# Fitting a minibinder to a Flavobacteriaceae SH3 domain-containing protein

A surface that mixes aromatic rings and aliphatic side chains with charged and polar groups sets a binder two tasks at once. It has to cover the greasy parts closely, and it has to offer hydrogen bonds to any polar atoms that it cuts off from water. Here that surface is formed by the strands and loops of an SH3 domain-containing protein from Flavobacteriaceae, and the partner is a 65-residue minibinder.

Target sequence: MKKVIYLLLIISTNIFAQEHIVTAKSGLSIRSKASIESDKIGKLNYGQTVDVLKKTIESFQVIDNNKIISGYWVKIKVDNSNYGYVFNGYLEFKKDYTDYTVAKQFLNAHVRGCILEKRFLTSKNFKEICTKTSEQDFYYEPETGYHISLDNADLILDAQDYPDDGFKISSFDSESEYVILEGIGWESFKVAVKVVNENGIFLVDGSGIINIPLDKRPRR

Starting binder: MDRERLRPFRPLADGLTLDLDDGVLRLTRGDRVVAEIPFDAENFPTARRLFARYGVPLFAASEVQ

The predicted pose of the binder on its target:
């Protein structure tokens, strides 16, 4: 009992010490001081993890793609001997970050016909929907009440065709379960995918028509 | 450990809120709009100076990315 309590306290401490991840696609400049006027001494890449050592008090605003991003300078460790400052508006706690790459892995496995890989990348709910659908000639869409015939379309892609070269991530919102994928060399081919966290594992819970609300589906 | 999470947003000083709504940058104190200006490239230098007077620094994404 007491050893379990001590272990839980250690685990809780580690949770609070979790790394941050860079969410800016063009990266994040490292400054020598907590000032826009100071020298740029390096750059973090998109998706790079970083240890935040402390925060500063003064907040500022950044306009990015018609959005206001509020934040402040945070001190980070660059390596064992060096530190710098970055704008925290493009940092997320790693534990709060949704890994949308599982959606890309899933759609690429799907178009390649990799059945086993798809099963490891999907939720229990998604598997149950697909199993019930494969036992019937139609998919029942709860939101509309329609029965969709399997004869004419791939429900996972919401399409009759597919991009031969696979998919890349088109757009995402870190506060959304939904991510948009697009075809490599066929960028107008867009598919919505729902991603959920099952016990610390990110999995596909919806794709194309399957378990995707109508207002989340891309226009083609 | 700082109880405040290292989340992206902190409130502005003196009860100020900066919003971008329908193409307009608007600075509000409580219920009162104290400054506003259209958001576009031509107005950005002017908006930057305007909000700096209220202690609200404004930068472009390219200055931090």
């Amino acid at each position: 009992m007491k050893k379990v309590i001590y272990l839980l306290l250690i685990i809780s401490t580690n949770i609070f010490a979790q790394e941050h991840i860079v969410t800016a696609k063009s990266g994040l400049s490292i400054r020598s001081k907590a000032s826009i006027e100071s020298d740029k001494i390096g750059k973090l890449n998109y998706g790079q993890t970083v240890d935040v050592l402390k925060k500063t008090i003064e907040s500022f605003q950044v306009i990015d793609n018609n959005k206001i991003i509020s934040g402040y300078w945070v001190k980070i460790k660059v390596d064992n001997s060096n530190y710098g400052y970055v704008f925290n508006g493009y940092l997320e706690f790693k534990k709060d970050y949704t890994d949308y790459t599982v959606a890309k892995q899933f759609l690429n496995a799907h178009v390649r016909g990799c059945i086993l890989e798809k099963r490891f990348l999907t939720s229990k709910n998604f598997k149950e929907i697909c199993t019930k659908t494969s036992e019937q000639d139609f998919y029942y869409e709860p939101e509309t009440g329609y029965h969709i015939s399997l004869d004419n379309a791939d429900l996972i892609l919401d399409a009759q065709d597919y991009p031969d070269d696979g998919f890349k991530i088109s757009s995402f919102d870190s506060e959304s379960e939904y991510v948009i994928l697009e075809g490599i060399g066929w960028e107008s081919f867009k598919v919505a995918v729902k991603v959920v966290n099952e016990n610390g594992i990110f999995l596909v819970d919806g794709s194309g028509i399957i378990n995707i609300p109508l207002d989340k589906r891309p226009r083609r | 450990m700082d109880r405040e999470r290292l989340r992206p947003f902190r409130p502005l000083a003196d009860g100020l809120t900066l919003d971008l709504d329908d193409g307009v940058l608007r600075l509000t104190r409580g219920d009162r709009v104290v400054a506003e200006i259209p958001f576009d490239a031509e107005n950005f230098p002017t908006a930057r100076r305007l909000f700096a007077r209220y202690g609200v620094p404004l930068f472009a994404a390219s200055e931090v990315q």

Every structure below, and every gain, loss or neutral effect, is a computational estimate rather than a measurement. Each variant is made from, and compared with, the best design so far, called the parent. The first parent is the starting binder, which cannot be placed reliably on the target.

## Asp2→Arg and Leu18→Ala

What happens when the binder reverses a loop charge with Asp2→Arg and trims a second-strand side chain with Leu18→Ala? Predicted affinity stays about level. Neither parent nor variant has a dependable binding arrangement, so there are no contacts to compare, and both substitutions are dropped.

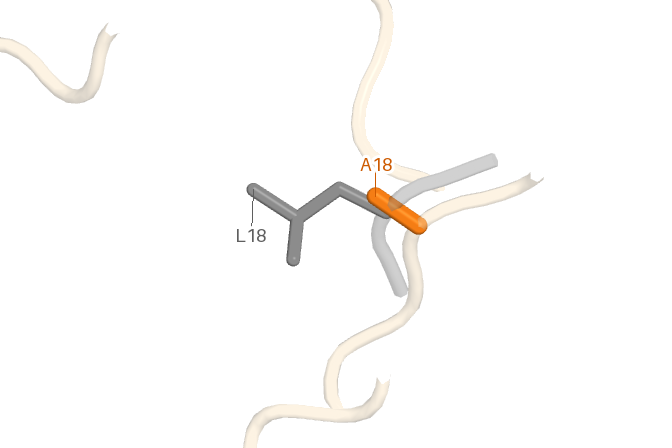
Leu18→Ala, with the old binder laid onto the new pose, the old side chain gray and the new one orange; target residues, blue in these close-ups, are too distant to appear here. The close-ups each come from a single predicted structure, whose polar contacts are dashed; the text goes by what most predictions agree on, which may be fewer bonds.

## Arg7→His and Leu25→Met

Do Arg7→His in the binder's first strand and Leu25→Met in its third make a difference? Computed binding is essentially unchanged. In the variant, His7 hydrogen-bonds to the backbone of target Leu91 and rests against Glu92, while Met25 grazes target Ile68. These contacts bring no clear advantage, and the parent stays.

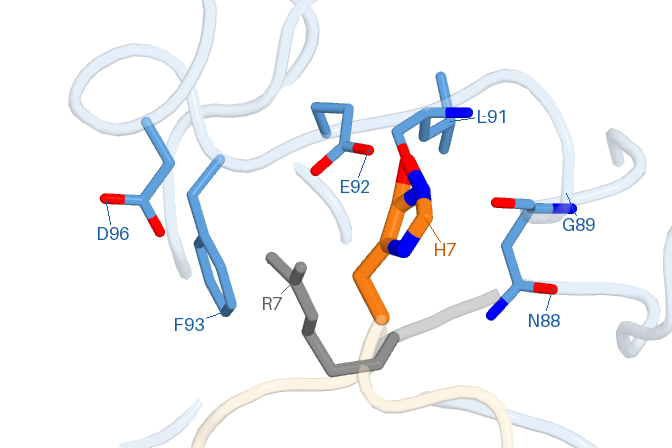
Arg7→His among target residues including Leu91, Glu92 and Phe93.

## Leu6→Val and Leu25→Ile

What about side chains that branch closer to the backbone, with Leu6→Val in a loop and Leu25→Ile in the third strand? The pair is computed to be neutral. The binder's position remains uncertain, leaving no contacts to interpret, and neither substitution is kept.

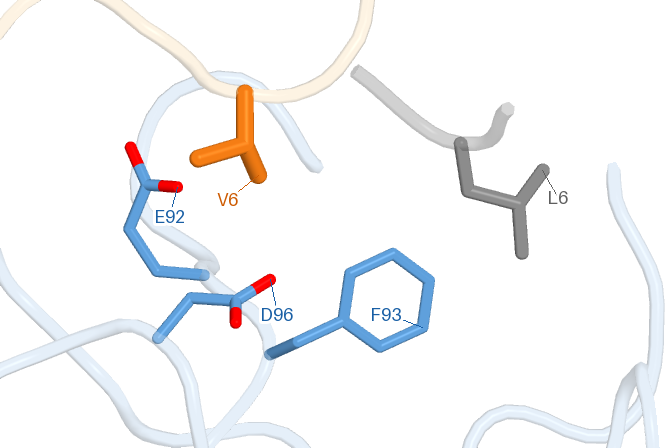
Leu6→Val near target Glu92, Phe93 and Asp96, with the old binder overlaid on the new pose.

## Pro8→Ser

How does Pro8→Ser, in the first strand, affect the starting binder? Predicted affinity hardly moves. Serine supplies a backbone NH and a hydroxyl that proline lacks, but no reliable placement emerges to show a partner for either. The parent is unchanged.

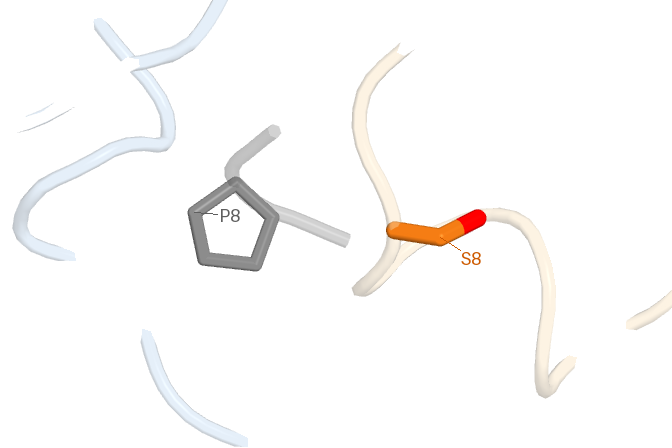
Pro8→Ser, with the old binder overlaid on the new pose and no target residue near enough to draw.

## Arg10→Ser and Phe59→Val

What follows from shrinking two side chains, with Arg10→Ser in the first strand and Phe59→Val in a loop? Predicted affinity rises, and this variant becomes the parent.

The binder now has a defined position. Its Val59 sits against target Ile36 and Phe60 and forms a backbone-to-backbone hydrogen bond with Gln61, while Ser10 makes no consistent contact. Valine favors an extended backbone, which plausibly suits pairing with a target strand while covering its hydrophobic side chains. Removing the long, charged arginine may also matter, so the credit belongs to the pair.

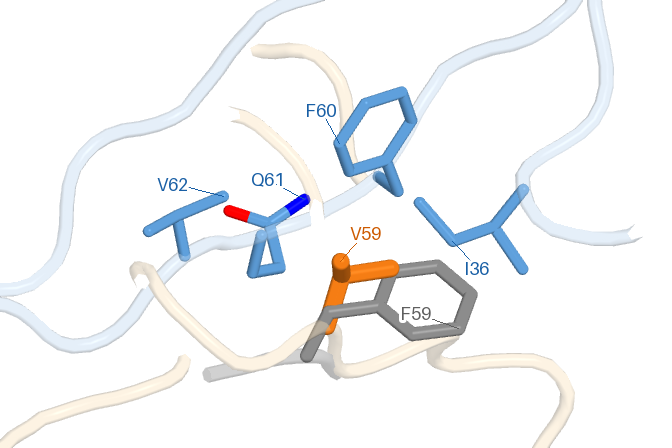
Phe59→Val beside target Ile36, Phe60, Gln61 and Val62.

## Glu4→Asp and Leu58→Lys

How do the loop substitutions Glu4→Asp and Leu58→Lys fare? Computed binding goes down sharply, and both are discarded.

In the parent, Leu58 leans on target Gln61 and Glu4 has no steady partner. The variant can no longer be placed with confidence. A charged lysine right beside Val59 may disturb the backbone pairing there, although its effect is not separated from that of Asp4.

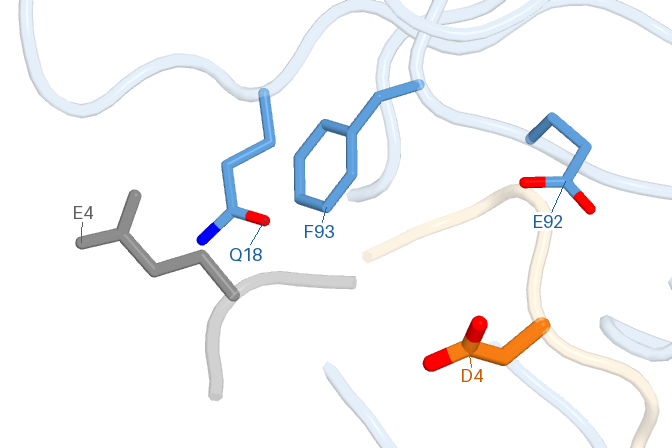
Glu4→Asp near target Gln18, Glu92 and Phe93, with the variant overlaid on the parent's pose.

## Arg5→His and Gln65→Trp

What do rings near the two ends of the chain, Arg5→His and Gln65→Trp, bring? They leave predicted affinity about where it is, so the parent stays.

His5 gives up the arginine's salt bridge to target Asp96 and its contact with Phe93. At the other end, Gln65 hydrogen-bonds to target Ser26, Asp64 and Tyr90. Trp65 keeps a bond to Tyr90 and the backbone hydrogen bond to Ser29, but simply lies against Ser26 and Asp64. Contacts from binder Leu6 to target Val52 and from binder Ala61 to target Asp64 also disappear. The broad indole ring may make up for some of these losses.

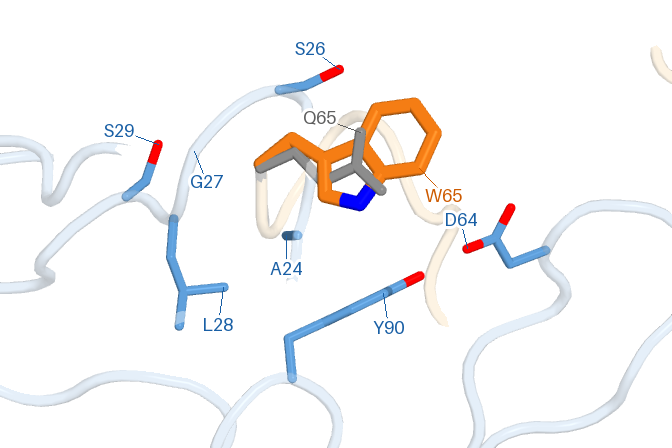
Gln65→Trp among target residues including Ser26, Ser29, Asp64 and Tyr90.

## Ala61→Pro

What does stiffening the binder's final loop with Ala61→Pro do? It is expected to enhance affinity, and it is carried forward. Ala61 touches target Asp64, and the proline ring keeps that contact while also reaching Val62. The extra nonpolar contact and a more restricted backbone are both plausible reasons for the gain.

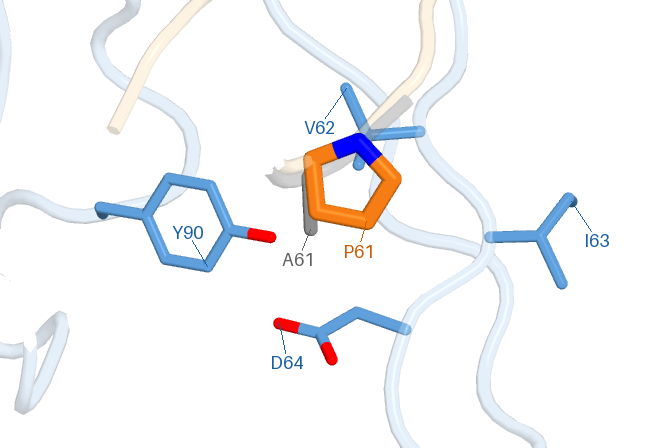
Ala61→Pro beside target Val62, Ile63, Asp64 and Tyr90.

## Pro61→Val

How does Pro61→Val compare at the same spot? Computed binding is much the same, and proline remains. Valine also contacts target Val62 and Asp64, though binder Gln65 loses its hydrogen bond to Asp64. The tie suggests that the ring is not essential, and that a compact nonpolar side chain larger than alanine is enough.

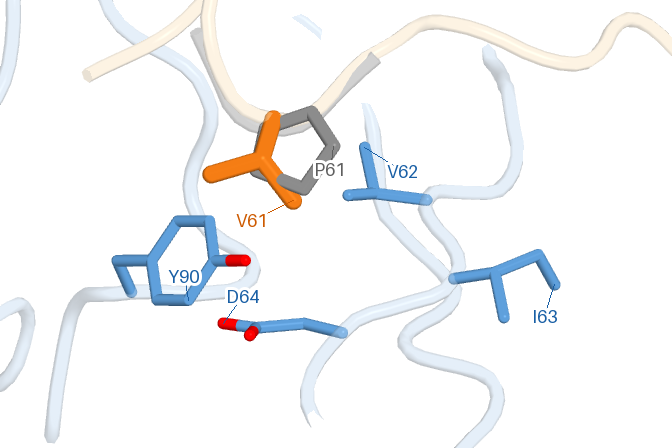
Pro61→Val beside target Val62, Ile63, Asp64 and Tyr90.

## Arg5→Lys and Val64→Tyr

What is the effect of pairing Arg5→Lys with Val64→Tyr, both in loops? Predicted affinity falls steeply, and the parent is retained.

In the parent, Arg5 touches target Phe93, while Val64 nestles among target Phe60, Phe87 and Tyr90 and pairs its backbone with that of Ser29. The variant has no trustworthy placement. Tyrosine is probably too bulky for this aromatic hollow. The earlier tolerance of histidine at position 5 also points toward Tyr64, but neither substitution is tested alone.

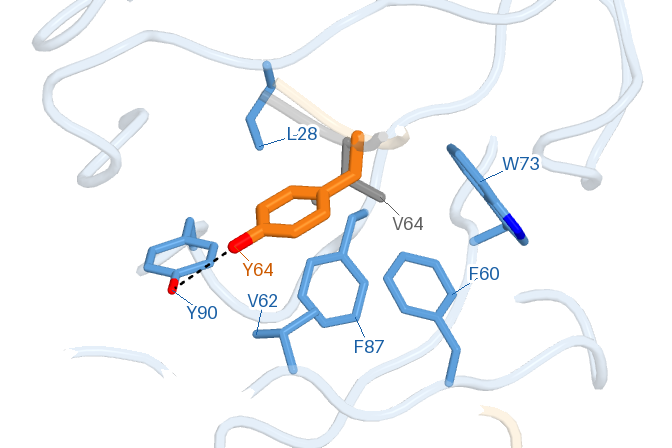
Val64→Tyr among target residues including Phe60, Trp73, Phe87 and Tyr90.

## Asp19→Glu

Does lengthening a second-strand acid with Asp19→Glu matter? It is computed to be favorable and joins the parent. Both side chains only brush target Ile68, so the local contacts do not explain the result. Elsewhere, binder Phe9 gains a contact with target Ser70, which may reflect a small adjustment of the strands.

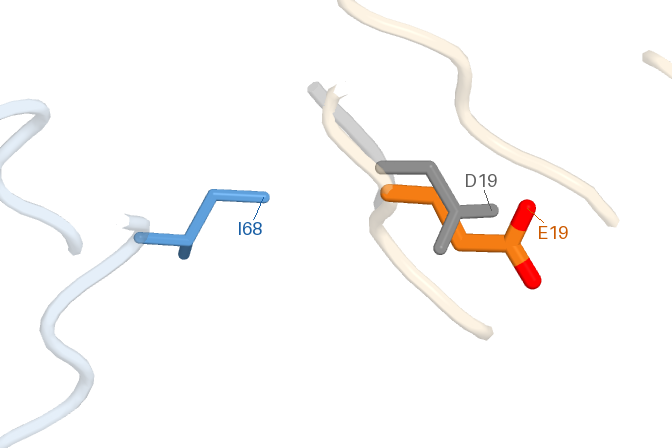
Asp19→Glu next to target Ile68.

## Arg48→Glu

What comes of reversing a charge in the binder's helix with Arg48→Glu? The substitution is expected to reduce affinity and is left behind.

Arg48 lightly touches target Ile36, whereas Glu48 has no lasting contact. Binder Ser62 gains a backbone hydrogen bond to target Lys40 and binder Glu63 a salt bridge to target Arg31, while Gln65 loses touch with target Ala24. This mixed picture does not readily explain the decline, and it shows that new polar contacts need not mean a better design.

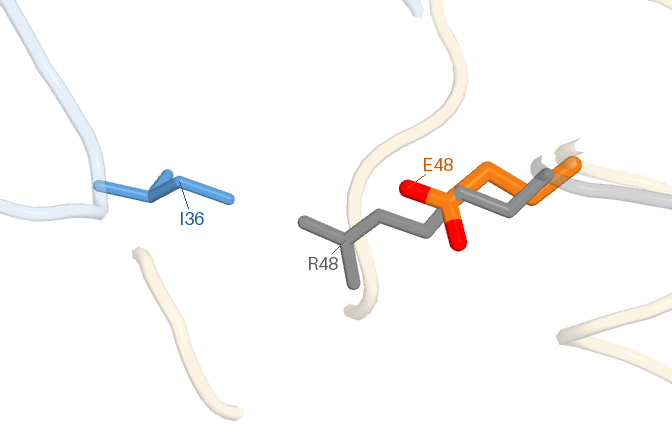
Arg48→Glu next to target Ile36.

## Glu4→Asn

How does the binder respond to losing a loop charge through Glu4→Asn? Predicted affinity holds roughly steady, and Glu4 stays. Its glancing contacts with target Lys54 and Lys55 vanish in the variant. Binder Pro11 meets target Ser59, and binder Phe9 leaves target Ser70 and Gly71. Position 4 seems peripheral, which adds to the suspicion that Lys58 drives the earlier drop.

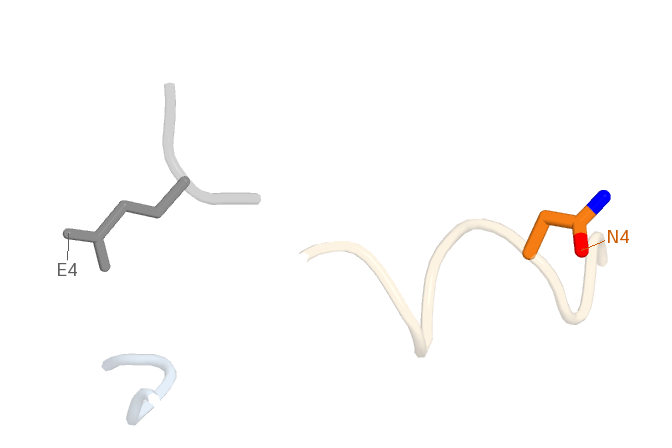
Glu4→Asn, with the old binder overlaid on the new pose and no target residue within drawing range.

## Pro8→Ser and Phe9→Val

What happens when Pro8→Ser is combined with its first-strand neighbor Phe9→Val? Computed binding goes up, and both substitutions are kept.

The binder shifts on the target. Phe9 lies against target Ser70, Gly71 and Tyr72 in the parent, but Val9 has no regular partner. In exchange, the previously unengaged position 8 meets target Lys67 and Ile68 and hydrogen-bonds to the Ile68 backbone. Binder Ser10 now touches Ile68 and hydrogen-bonds to Ser70, while Leu25 and Val64 lose contact with target Ile68 and Trp73, respectively.

Pro8→Ser alone is neutral in the starting binder, so any benefit from it probably depends on Val9 or on the substitutions gathered since.

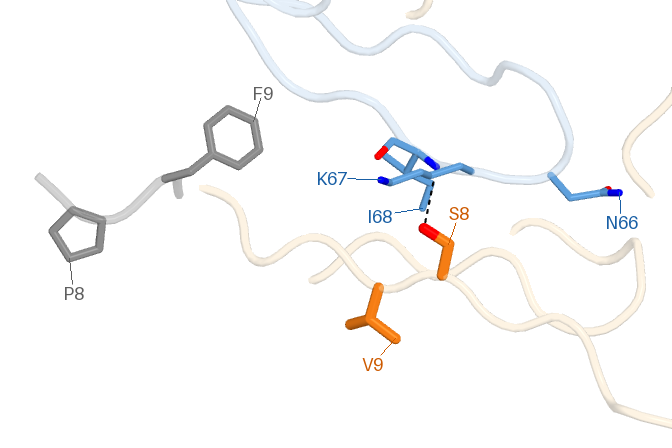
Pro8→Ser and Phe9→Val near target Asn66, Lys67 and Ile68, with the old binder overlaid on the new pose.

## Leu6→His

What does a polar ring do in the loop, with Leu6→His? It is expected to help binding, and it is adopted. Both residues rest against target Asn66, so the contacts alone do not account for the gain. Histidine may be a better neighbor for that polar amide, though no hydrogen bond appears between them.

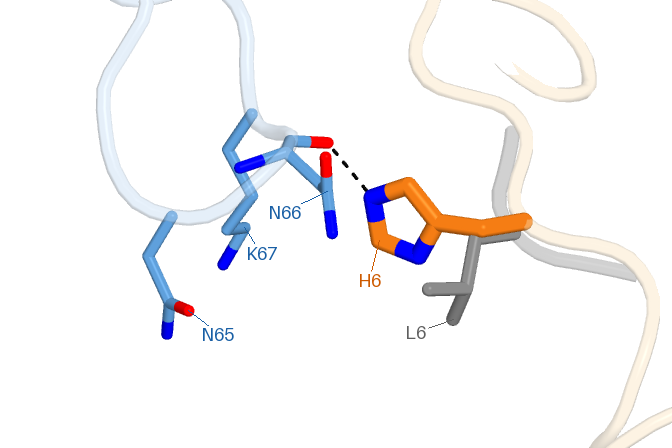
Leu6→His beside target Asn65, Asn66 and Lys67.

## The resulting design

The best design carries Leu6→His, Pro8→Ser, Phe9→Val, Arg10→Ser, Asp19→Glu, Phe59→Val and Ala61→Pro. Its predicted binding is far better than that of the starting binder, and its interface is modelled with confidence.

Final sequence: MDRERHRSVSPLADGLTLELDDGVLRLTRGDRVVAEIPFDAENFPTARRLFARYGVPLVAPSEVQ

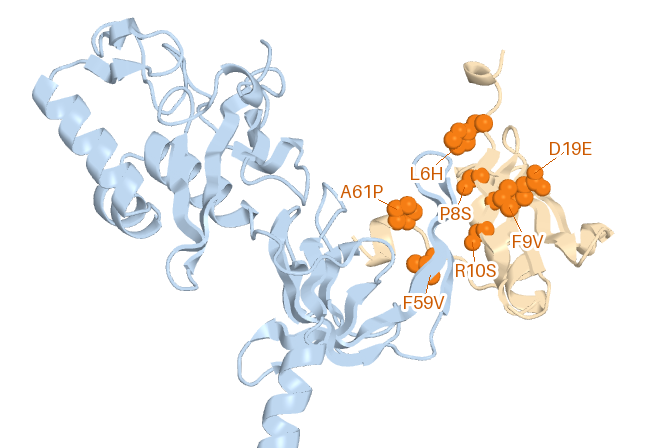
The whole final complex, with the target pale blue, the binder pale orange and the side chains that differ from the start as orange spheres.

## What this target wants from a binder

The predictions favor a C-terminal segment that combines backbone hydrogen bonds with compact nonpolar side chains. Binder Pro57 and Val59 pair with the backbone of target Gln61 and cover Phe60, with Leu58 lying against Gln61. Proline or valine at binder position 61 reaches target Val62, and Val64 fits among the target's aromatic rings while pairing with Ser29. Gln65 finishes the segment with hydrogen bonds to target Ser26, Asp64 and Tyr90, though tryptophan appears tolerable there.

Along the binder's strands, the models favor hydrophobic Leu18 and Leu20 against target Ile68, and Leu25, joined by loop residue Phe39, against target Ile63. Beside them they favor polar residues: histidine at 6 next to target Asn66, and small hydrogen-bonding serines at 8 and 10 flanking a valine at 9. Glutamate is preferred to aspartate at 19, for unclear reasons.

The predictions argue against glutamate at binder position 48. They also warn against lysine at 58 and a large aromatic residue at 64, although each of those is seen only alongside a second substitution.